The binder covers two helical stretches of the small ribosomal subunit protein bS20 from Bacteroidota, one rich in histidine and tyrosine, the other mixing hydrophobic and charged side chains. The binder is an antibody Fv, with residues numbered sequentially along each chain. All structures and binding effects described here are computed estimates that await experimental confirmation.

The target sequence is: MPCCFCIISVVQERLHNRYYAKTTRNAIKKLRETTEKEAAAEQYPVVAAMLDKLAKNNVIHKNKANNLKSQLAQHVNNL

The starting design is: VH: QVQLQQPGAELVKPGASVKLSCKASGYTFTDYNMHWVKQRPGHGLEWIGEILPKKGNTNYNEKIQKKATLTADKSSSTAFMQLSSLTSEDSAVYYCARGENPNYMDVWGAGTTVTVSS VL: DILLTQSPAILSVSPGERVSFSCRASQSVSALLHWYQQRTNGSPRLLIKYGTILASGIPSRFSGSGSGTDFTLSINSVESEDIANYYCQQNFSRRPTFGSGTKLEIK

Predicted complex (target, then binder):
């Protein structure tokens, strides 16, 4: 395969990963800023699933995803 | 009101190309993915690909023969899908759909019926 | 590639009955599974996002449950306007896929 073709495929993958990671960080920020327990509890499974997808795609390490999910679950539980 | 406007029908000859439009209104066009979905008569839904209009990067369905090229015009808030080398197997309804990350499709166009006549 | 298996292909029920639609994924999709309704001659309409969350403007008779591989869409009291095809869709992988659909009929 030509080197130019490989470079194009990697660039497209990185752009998609950056987009998904940014959207996930925004969702994390929104959840951390949510102070009503019922609203936060609704957001948590969405944010957890977004983190699972980032780990699936190797954008973040599985351990980081699990740590963030634990931290966010504690946030929701302490409201 | 969020809307995606698609032309209703396109009649094309085998071997030709067609460029389908999807005009977005009621939201910030560059903030959301645009997906394209094919539905043949009597069949389910088949994802073709998506485009991120802000930078124009695309993600195509690698399990089907590539016939589509996705583009977006930010100034007109319009997404385009060009289908090339058309055959009867390409006769279908083609939907555009707005996607939030992660990629559920919350607003759909009414679809464009493409008929490839022999 | 993640396969979504919907069963049965056709559900036939009487008005007012509870109905449940099944979607089974070939591998875990976490909560990244969504449900759509498509009426005859209509475009798909988002019903449930993330397995359980009712989309904006969707009647409360619709509900969703499940995570991972087994997902259920339910209508607690079927109305004639609910005659449609119902599709599940995952986006856990880079390539979103749809189930083959379940047609709801009213007898």
């Amino acid at each position: 395969m030509p080197c130019c073709f490989c470079i194009i495929s990697v660039v497209q993958e990185r752009l998609h990963n950056r987009y998904y990671a940014k959207t996930t960080r925004n969702a994390i920020k929104k959840l951390r800023e949510t102070t009503e327990k019922e609203a936060a509890a609704e957001q948590y499974p969405v944010v957890a699933a977004m983190l699972d997808k980032l780990a699936k795609n190797n954008v973040i390490h599985k351990n980081k995803a699990n740590n963030l999910k634990s931290q966010l679950a504690q946030h929701v539980n302490n409201l | 009101q969020v809307q995606l406007q698609q032309p209703g029908a396109e009649l094309v000859k085998p071997g030709a190309s067609v460029k389908l439009s999807c005009k977005a209104s009621g939201y910030t066009f560059t903030d959301y993915n645009m997906h394209w979905v094919k539905q043949r008569p009597g069949h389910g839904l088949e994802w073709i690909g998506e485009i991120l209009p802000k930078k124009g990067n695309t993600n195509y369905n690698e399990k089907i023969q590539k016939k589509a090229t996705l583009t977006a015009d930010k100034s007109s808030s319009t997404a385009f899908m060009q289908l090339s080398s058309l055959t009867s197997e390409d006769s279908a309804v083609y939907y555009c759909a707005r996607g939030e990350n992660p990629n559920y499709m919350d607003v759909w166009g009414a679809g464009t019926t493409v008929t490839v006549s022999s | 590639d993640i396969l979504l298996t919907q069963s049965p292909a056709i559900l036939s029920v009487s008005p007012g009955e509870r109905v449940s639609f099944s979607c089974r994924a070939s591998q875990s999709v976490s909560a990244l599974l969504h449900w759509y309704q498509q009426r005859t001659n209509g475009s798909p309409r988002l019903l449930i996002k993330y397995g359980t969350i009712l989309a904006s403007g969707i009647p409360s008779r619709f509900s969703g449950s499940g995570s991972g591989t087994d997902f259920t869409l339910s209508i607690n009291s079927v109305e004639s306007e609910d005659i449609a095809n119902y599709y599940c869709q995952q986006n856990f992988s880079r390539r979103p896929t749809f189930g083959s659909g379940t047609k709801l009929e009213i007898k």

VH faces the target around His16, Tyr19 and Tyr20, while VL lies mainly along Val46 to Asn57. Each variant is built on and compared with the baseline, the best design so far.

The first replacement, VL L32M, alters a leucine that rests against target Ala49 and Lys53. Predicted binding is diminished. The Fv adopts a different pose, with the methionine against target Ala41, which suggests that the branched leucine holds the original arrangement better than a flexible chain does.

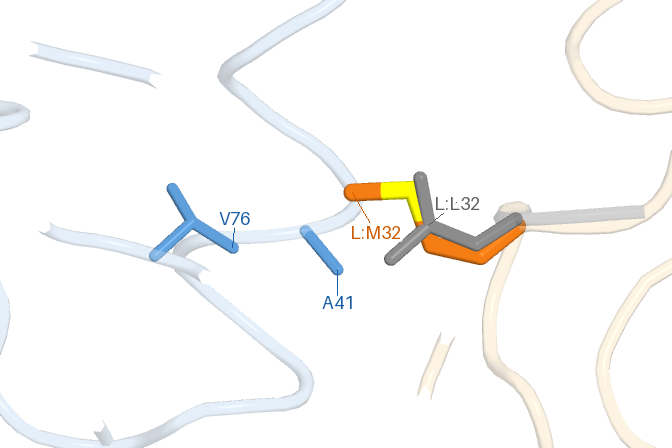
VL L32M with target Ala41 and Val76, the old binder laid onto the new pose; the old side chain is gray, the new one orange and the target's residues blue. The close-ups each come from a single predicted structure, whose polar contacts are dashed; the discussion ignores those that don't recur across predictions.

VH E50L + N103Q changes two hydrogen-bonding partners of target Tyr20, of which Glu50 also touches His16. The binder bearing both is predicted to underperform the baseline. In an altered pose, Leu50 has no stable contact, while Gln103 meets target Tyr44 and hydrogen-bonds to Asn77. Losing the bonds to Tyr20 is a plausible cause, although neither replacement can be blamed alone.

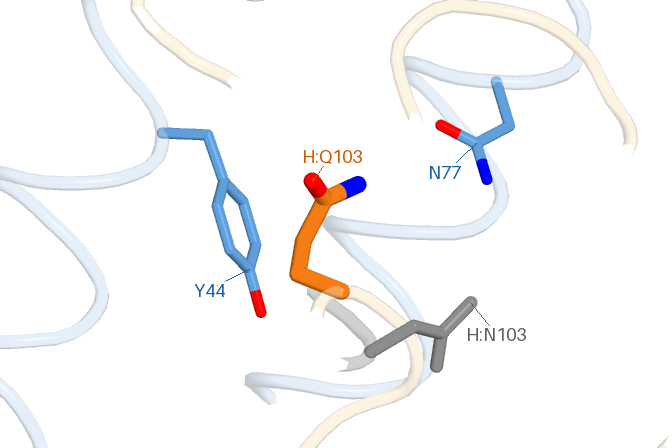
VH N103Q with target Tyr44 and Asn77, the old binder laid onto the new pose.

VL I53R replaces an isoleucine that only grazes target Glu42 and Val46. This variant's predicted affinity sinks below the baseline. The pose changes, and the arginine bonds to the backbone of target Pro45 instead of pairing with Glu42. A nearby acid evidently does not guarantee a salt bridge.

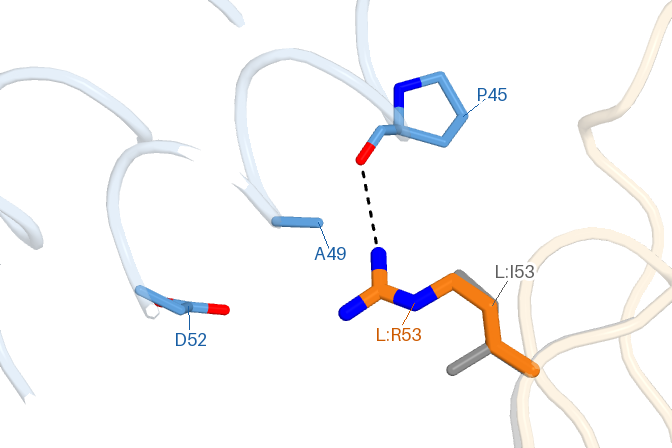
VL I53R with target Pro45, Ala49 and Asp52, the old binder laid onto the new pose.

VH N101S shortens a CDR-H3 asparagine lying lightly against target Tyr20, Thr23 and Met50. With serine, the binder is expected to grip the target less well. Ser101 packs against target Tyr19, and VH Lys55 is no longer close to the like charge of target Arg18. Neither change explains the decline.

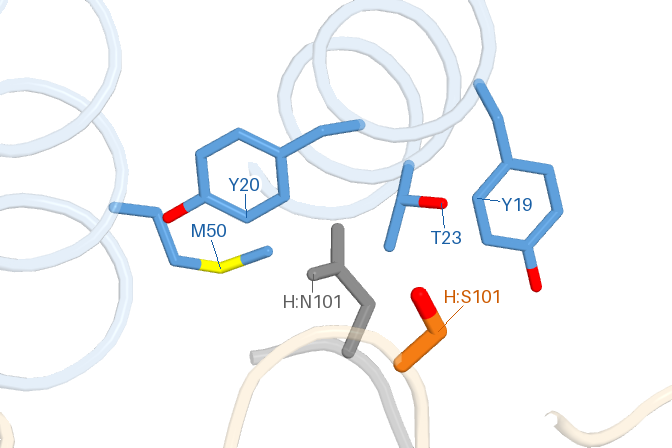
VH N101S with target Tyr19, Tyr20, Thr23 and Met50.

VL L32F returns to the leucine on target Ala49 and Lys53. The replacement seems to hurt predicted binding severely. No reliable pose emerges, perhaps because a rigid ring cannot fit the space. Together with the methionine result, this suggests that leucine's shape matters as well as its hydrophobicity.

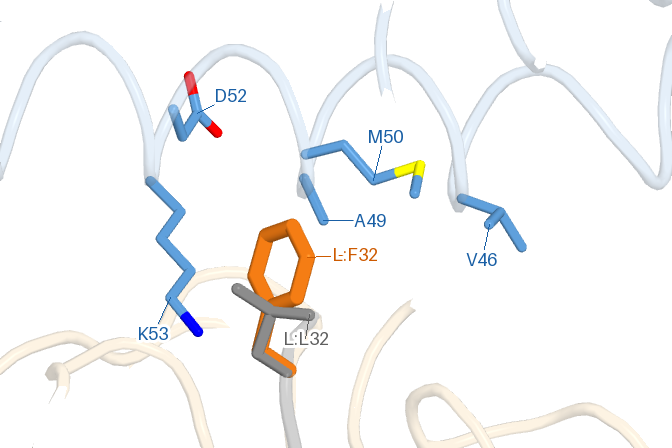
VL L32F laid onto the earlier design's pose, with target Val46, Ala49, Met50, Asp52 and Lys53.

VH K55Y + VL S93N replaces a lysine near target Arg18 and a serine that skims target Lys53. Predicted binding is greatly diminished, and the Fv cannot be placed with confidence. Removing a repulsion might have helped, but the bulk of the tyrosine or a change in CDR-L3 could outweigh it; the two cannot be separated.

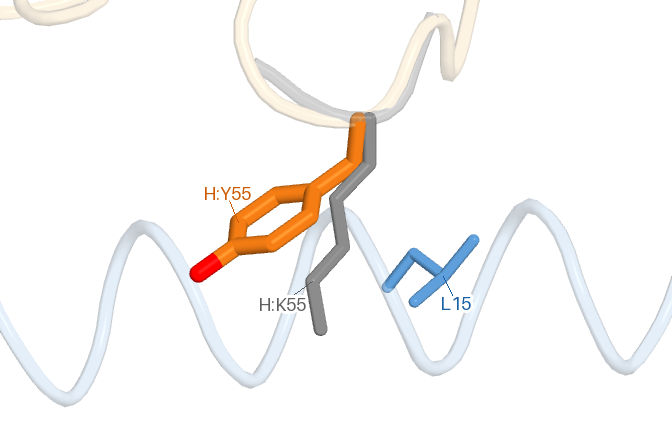
VH K55Y laid onto the earlier design's pose, with target Leu15.

VL S30A removes the hydroxyl from a serine that touches and hydrogen-bonds to target Asp52. The binder bearing it falls short of the baseline in the prediction. The pose shifts, leaving the alanine against target Ala41 and Glu42, so the bond to Asp52 probably helps to position VL.

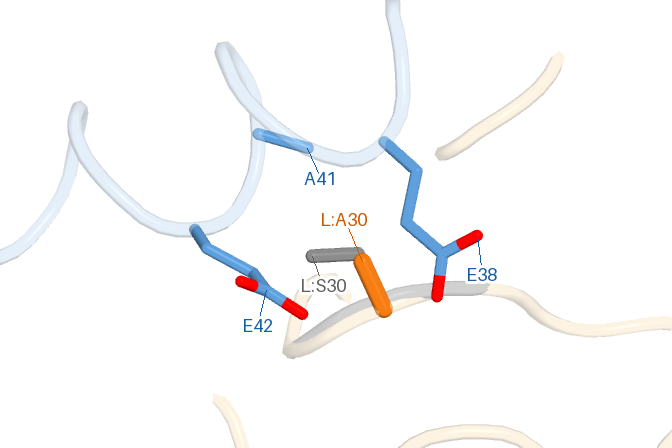
VL S30A with target Glu38, Ala41 and Glu42, the old binder laid onto the new pose.

VH N101I revisits the asparagine beside target Tyr20, Thr23 and Met50. The variant's computed affinity drops far below the baseline, with no dependable pose. Since both a smaller polar residue and a branched hydrophobic one fare worse, asparagine may support the conformation of the loop.

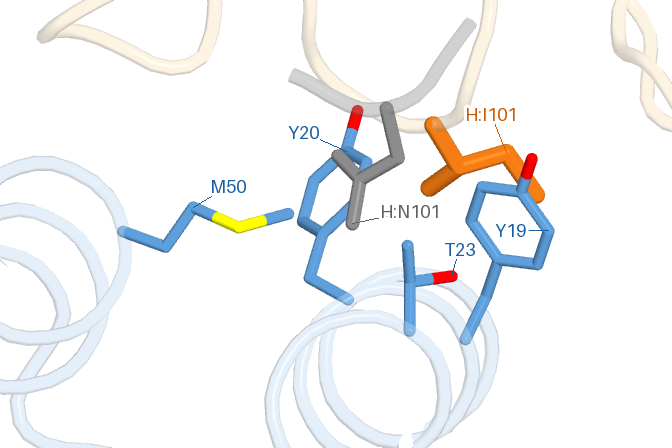
VH N101I laid onto the earlier design's pose, with target Tyr19, Tyr20, Thr23 and Met50.

VH N33M replaces a CDR-H1 asparagine that touches and hydrogen-bonds to target Tyr19. With methionine, the binder is predicted to grip better, and this variant becomes the baseline. Met33 packs against target His16, Tyr19 and Tyr20, and covering these rings with a pliable nonpolar chain is probably worth more than the lost bond. VH Glu50 gains a hydrogen bond to target His16, VL Arg94 gains one to the backbone of target Asn57, and VH Lys55 is no longer near Arg18.

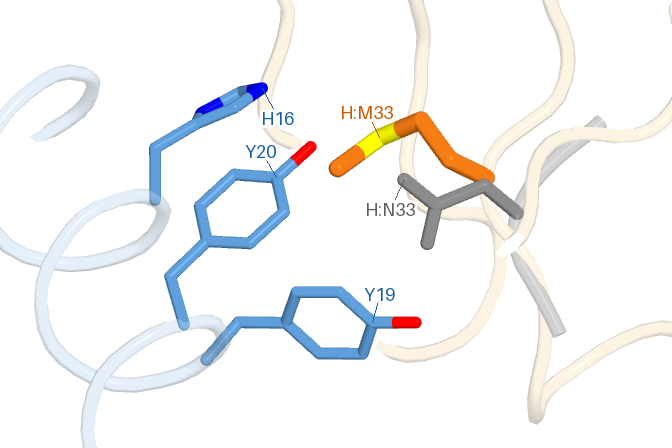
VH N33M with target His16, Tyr19 and Tyr20.

VH E50R reverses the charge of the glutamate now bonded to target His16. This appears very harmful to predicted binding, and no credible pose results. Arginine is longer and cannot accept hydrogen bonds through its side chain. Both variants lacking Glu50 lose ground, consistent with a need for an acceptor here.

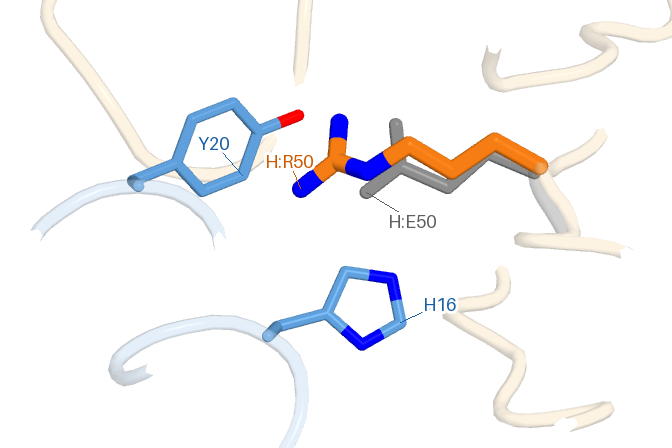
VH E50R laid onto the earlier design's pose, with target His16 and Tyr20.

VH Y32L + VL Y50R removes two tyrosines, the first brushing target Tyr19 and the second lying on Val46. Predicted binding is sharply diminished, and the placement of the Fv becomes uncertain. A charged arginine may be a poor cover for valine, but the VH replacement could also be responsible.

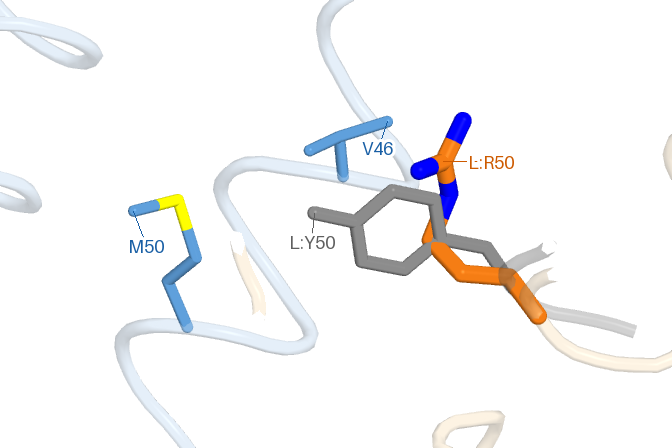
VL Y50R with target Val46 and Met50.

VL N91D + R94D puts two acids into CDR-L3. Asn91 makes a backbone hydrogen bond with target Lys53, while Arg94 forms a salt bridge with Glu13 and bonds to Asn17 and the backbone of Asn57. The binder bearing this pair is expected to underperform the baseline. Asp91 keeps the backbone bond, but Asp94 scarcely reaches target Asn57, and VH residues 57 to 59 lose contacts with target Gln12 and His16. Added negative charge near Glu13 may be the cause, though neither replacement is isolated.

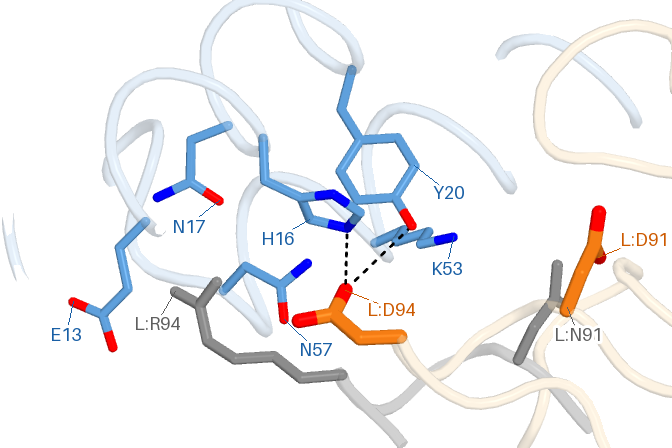
VL N91D + R94D with target Glu13, His16, Asn17, Tyr20, Lys53 and Asn57.

VH N57I + VL F92M replaces an asparagine that touches target Leu15 and bonds to His16, and a phenylalanine lying across Asp52, Lys53 and Lys56. Predicted affinity rises above the baseline, and both replacements are carried forward. Ile57 gives up the hydrogen bond but packs on Leu15 and His16. Met92 keeps the ring's contacts and adds a backbone hydrogen bond with target Asn57. A nonpolar partner for Leu15 or a more adaptable chain along the lysines could each account for the gain.

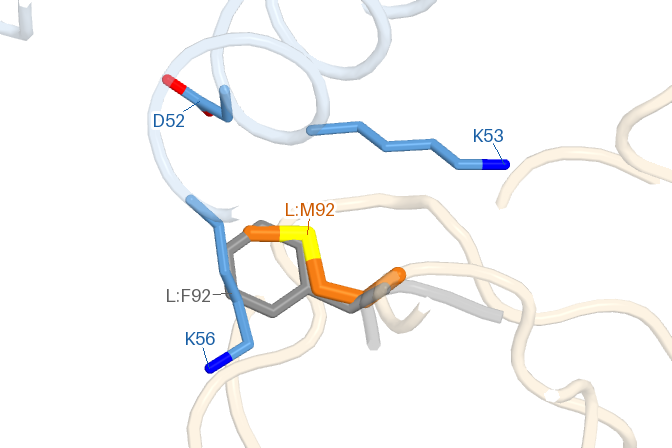
VL F92M with target Asp52, Lys53 and Lys56.

VL R94N replaces the arginine, which at this stage pairs with target Glu13 and hydrogen-bonds to His16 and Asn17. With asparagine, the modelled grip improves, and the variant becomes the baseline. Asn94 simply rests against His16. Elsewhere, VH Asp31 gains a backbone hydrogen bond with target Tyr19, VL Tyr50 reaches Met50, and VL Ile53 settles on Glu42. A short, neutral residue may let the whole Fv sit more closely. The salt bridge is dispensable, so its loss alone is unlikely to explain the earlier aspartate result.

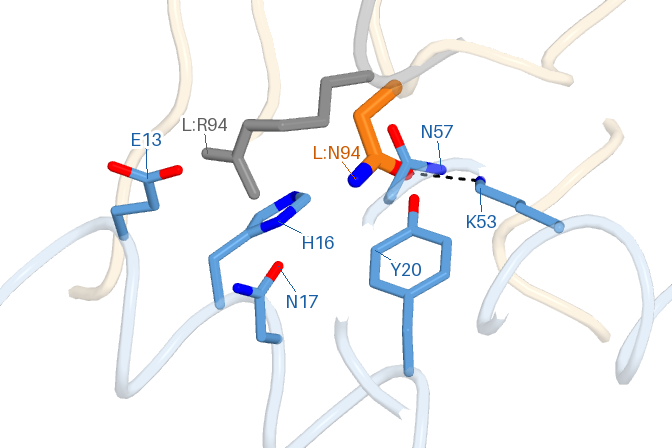
VL R94N with target Glu13, His16, Asn17, Tyr20, Lys53 and Asn57.

VH N59Y enlarges an asparagine that lies against target His16. The replacement seems neutral for predicted binding and is not kept. Tyr59 touches both Glu13 and His16, and VL Asn94 gains a bond to His16, but VH Ile57 loses its contact with that histidine. These changes may cancel.

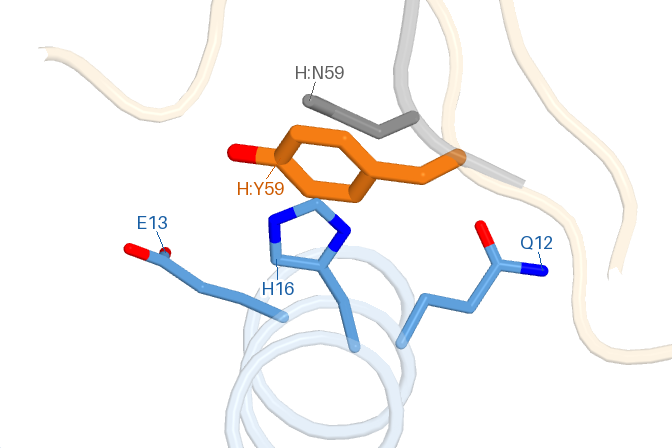
VH N59Y with target Gln12, Glu13 and His16.

VL A31L enlarges an alanine in slight contact with target Pro45 and Ala49. Predicted binding is strongly diminished. The leucine packs against Pro45, but VL Ile53 loses target Glu42. The extra bulk may prop VL away from the helix, although the contacts hardly account for so large a drop.

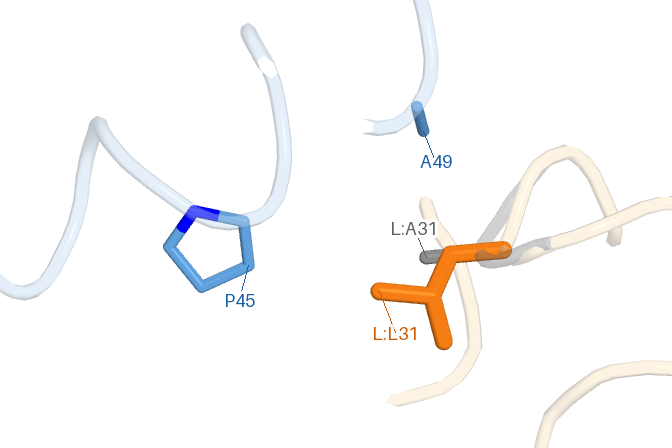
VL A31L with target Pro45 and Ala49.

The best design overall carries VH N33M + N57I and VL F92M + R94N. It is predicted to bind far better than the starting design, and its interface is modelled with confidence.

The final design is: VH: QVQLQQPGAELVKPGASVKLSCKASGYTFTDYMMHWVKQRPGHGLEWIGEILPKKGITNYNEKIQKKATLTADKSSSTAFMQLSSLTSEDSAVYYCARGENPNYMDVWGAGTTVTVSS VL: DILLTQSPAILSVSPGERVSFSCRASQSVSALLHWYQQRTNGSPRLLIKYGTILASGIPSRFSGSGSGTDFTLSINSVESEDIANYYCQQNMSNRPTFGSGTKLEIK

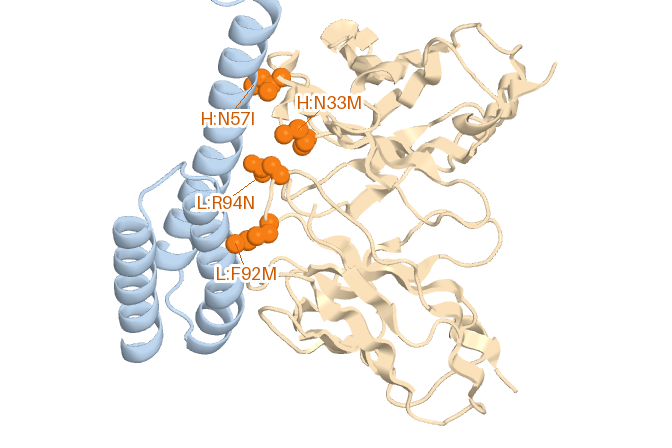
The whole final complex, with the target pale blue, the binder pale orange and side chains that differ from the start as orange spheres.

On the first helical stretch, the predictions favor nonpolar cover combined with well-placed polar bonds. Methionine at VH 33 lies on target Tyr19, as do VH Leu52 and Pro102, while VH Glu50 hydrogen-bonds to His16 and Tyr20. Asparagine is preferred at VH 101, and a short, neutral amide at VL 94 beside His16.

On the second stretch, they favor a hydroxyl at VL 30 for target Asp52, a small residue at VL 31, and leucine at VL 32 against Ala49 and Lys53, with VL Ile53 kept beside Glu42. VL Tyr50 over target Val46 and Met50, VL Met92 along Lys53 and Lys56, and VH Ile57 on Leu15 also belong to the favored interface, although these positions are tested only in pairs.

The predictions argue against extra bulk at VL 31 and 32, arginine at VH 50 or VL 53, and paired acids in CDR-L3. Across this surface, they appear to reward a close fit to both helical stretches more than any individual salt bridge or added contact.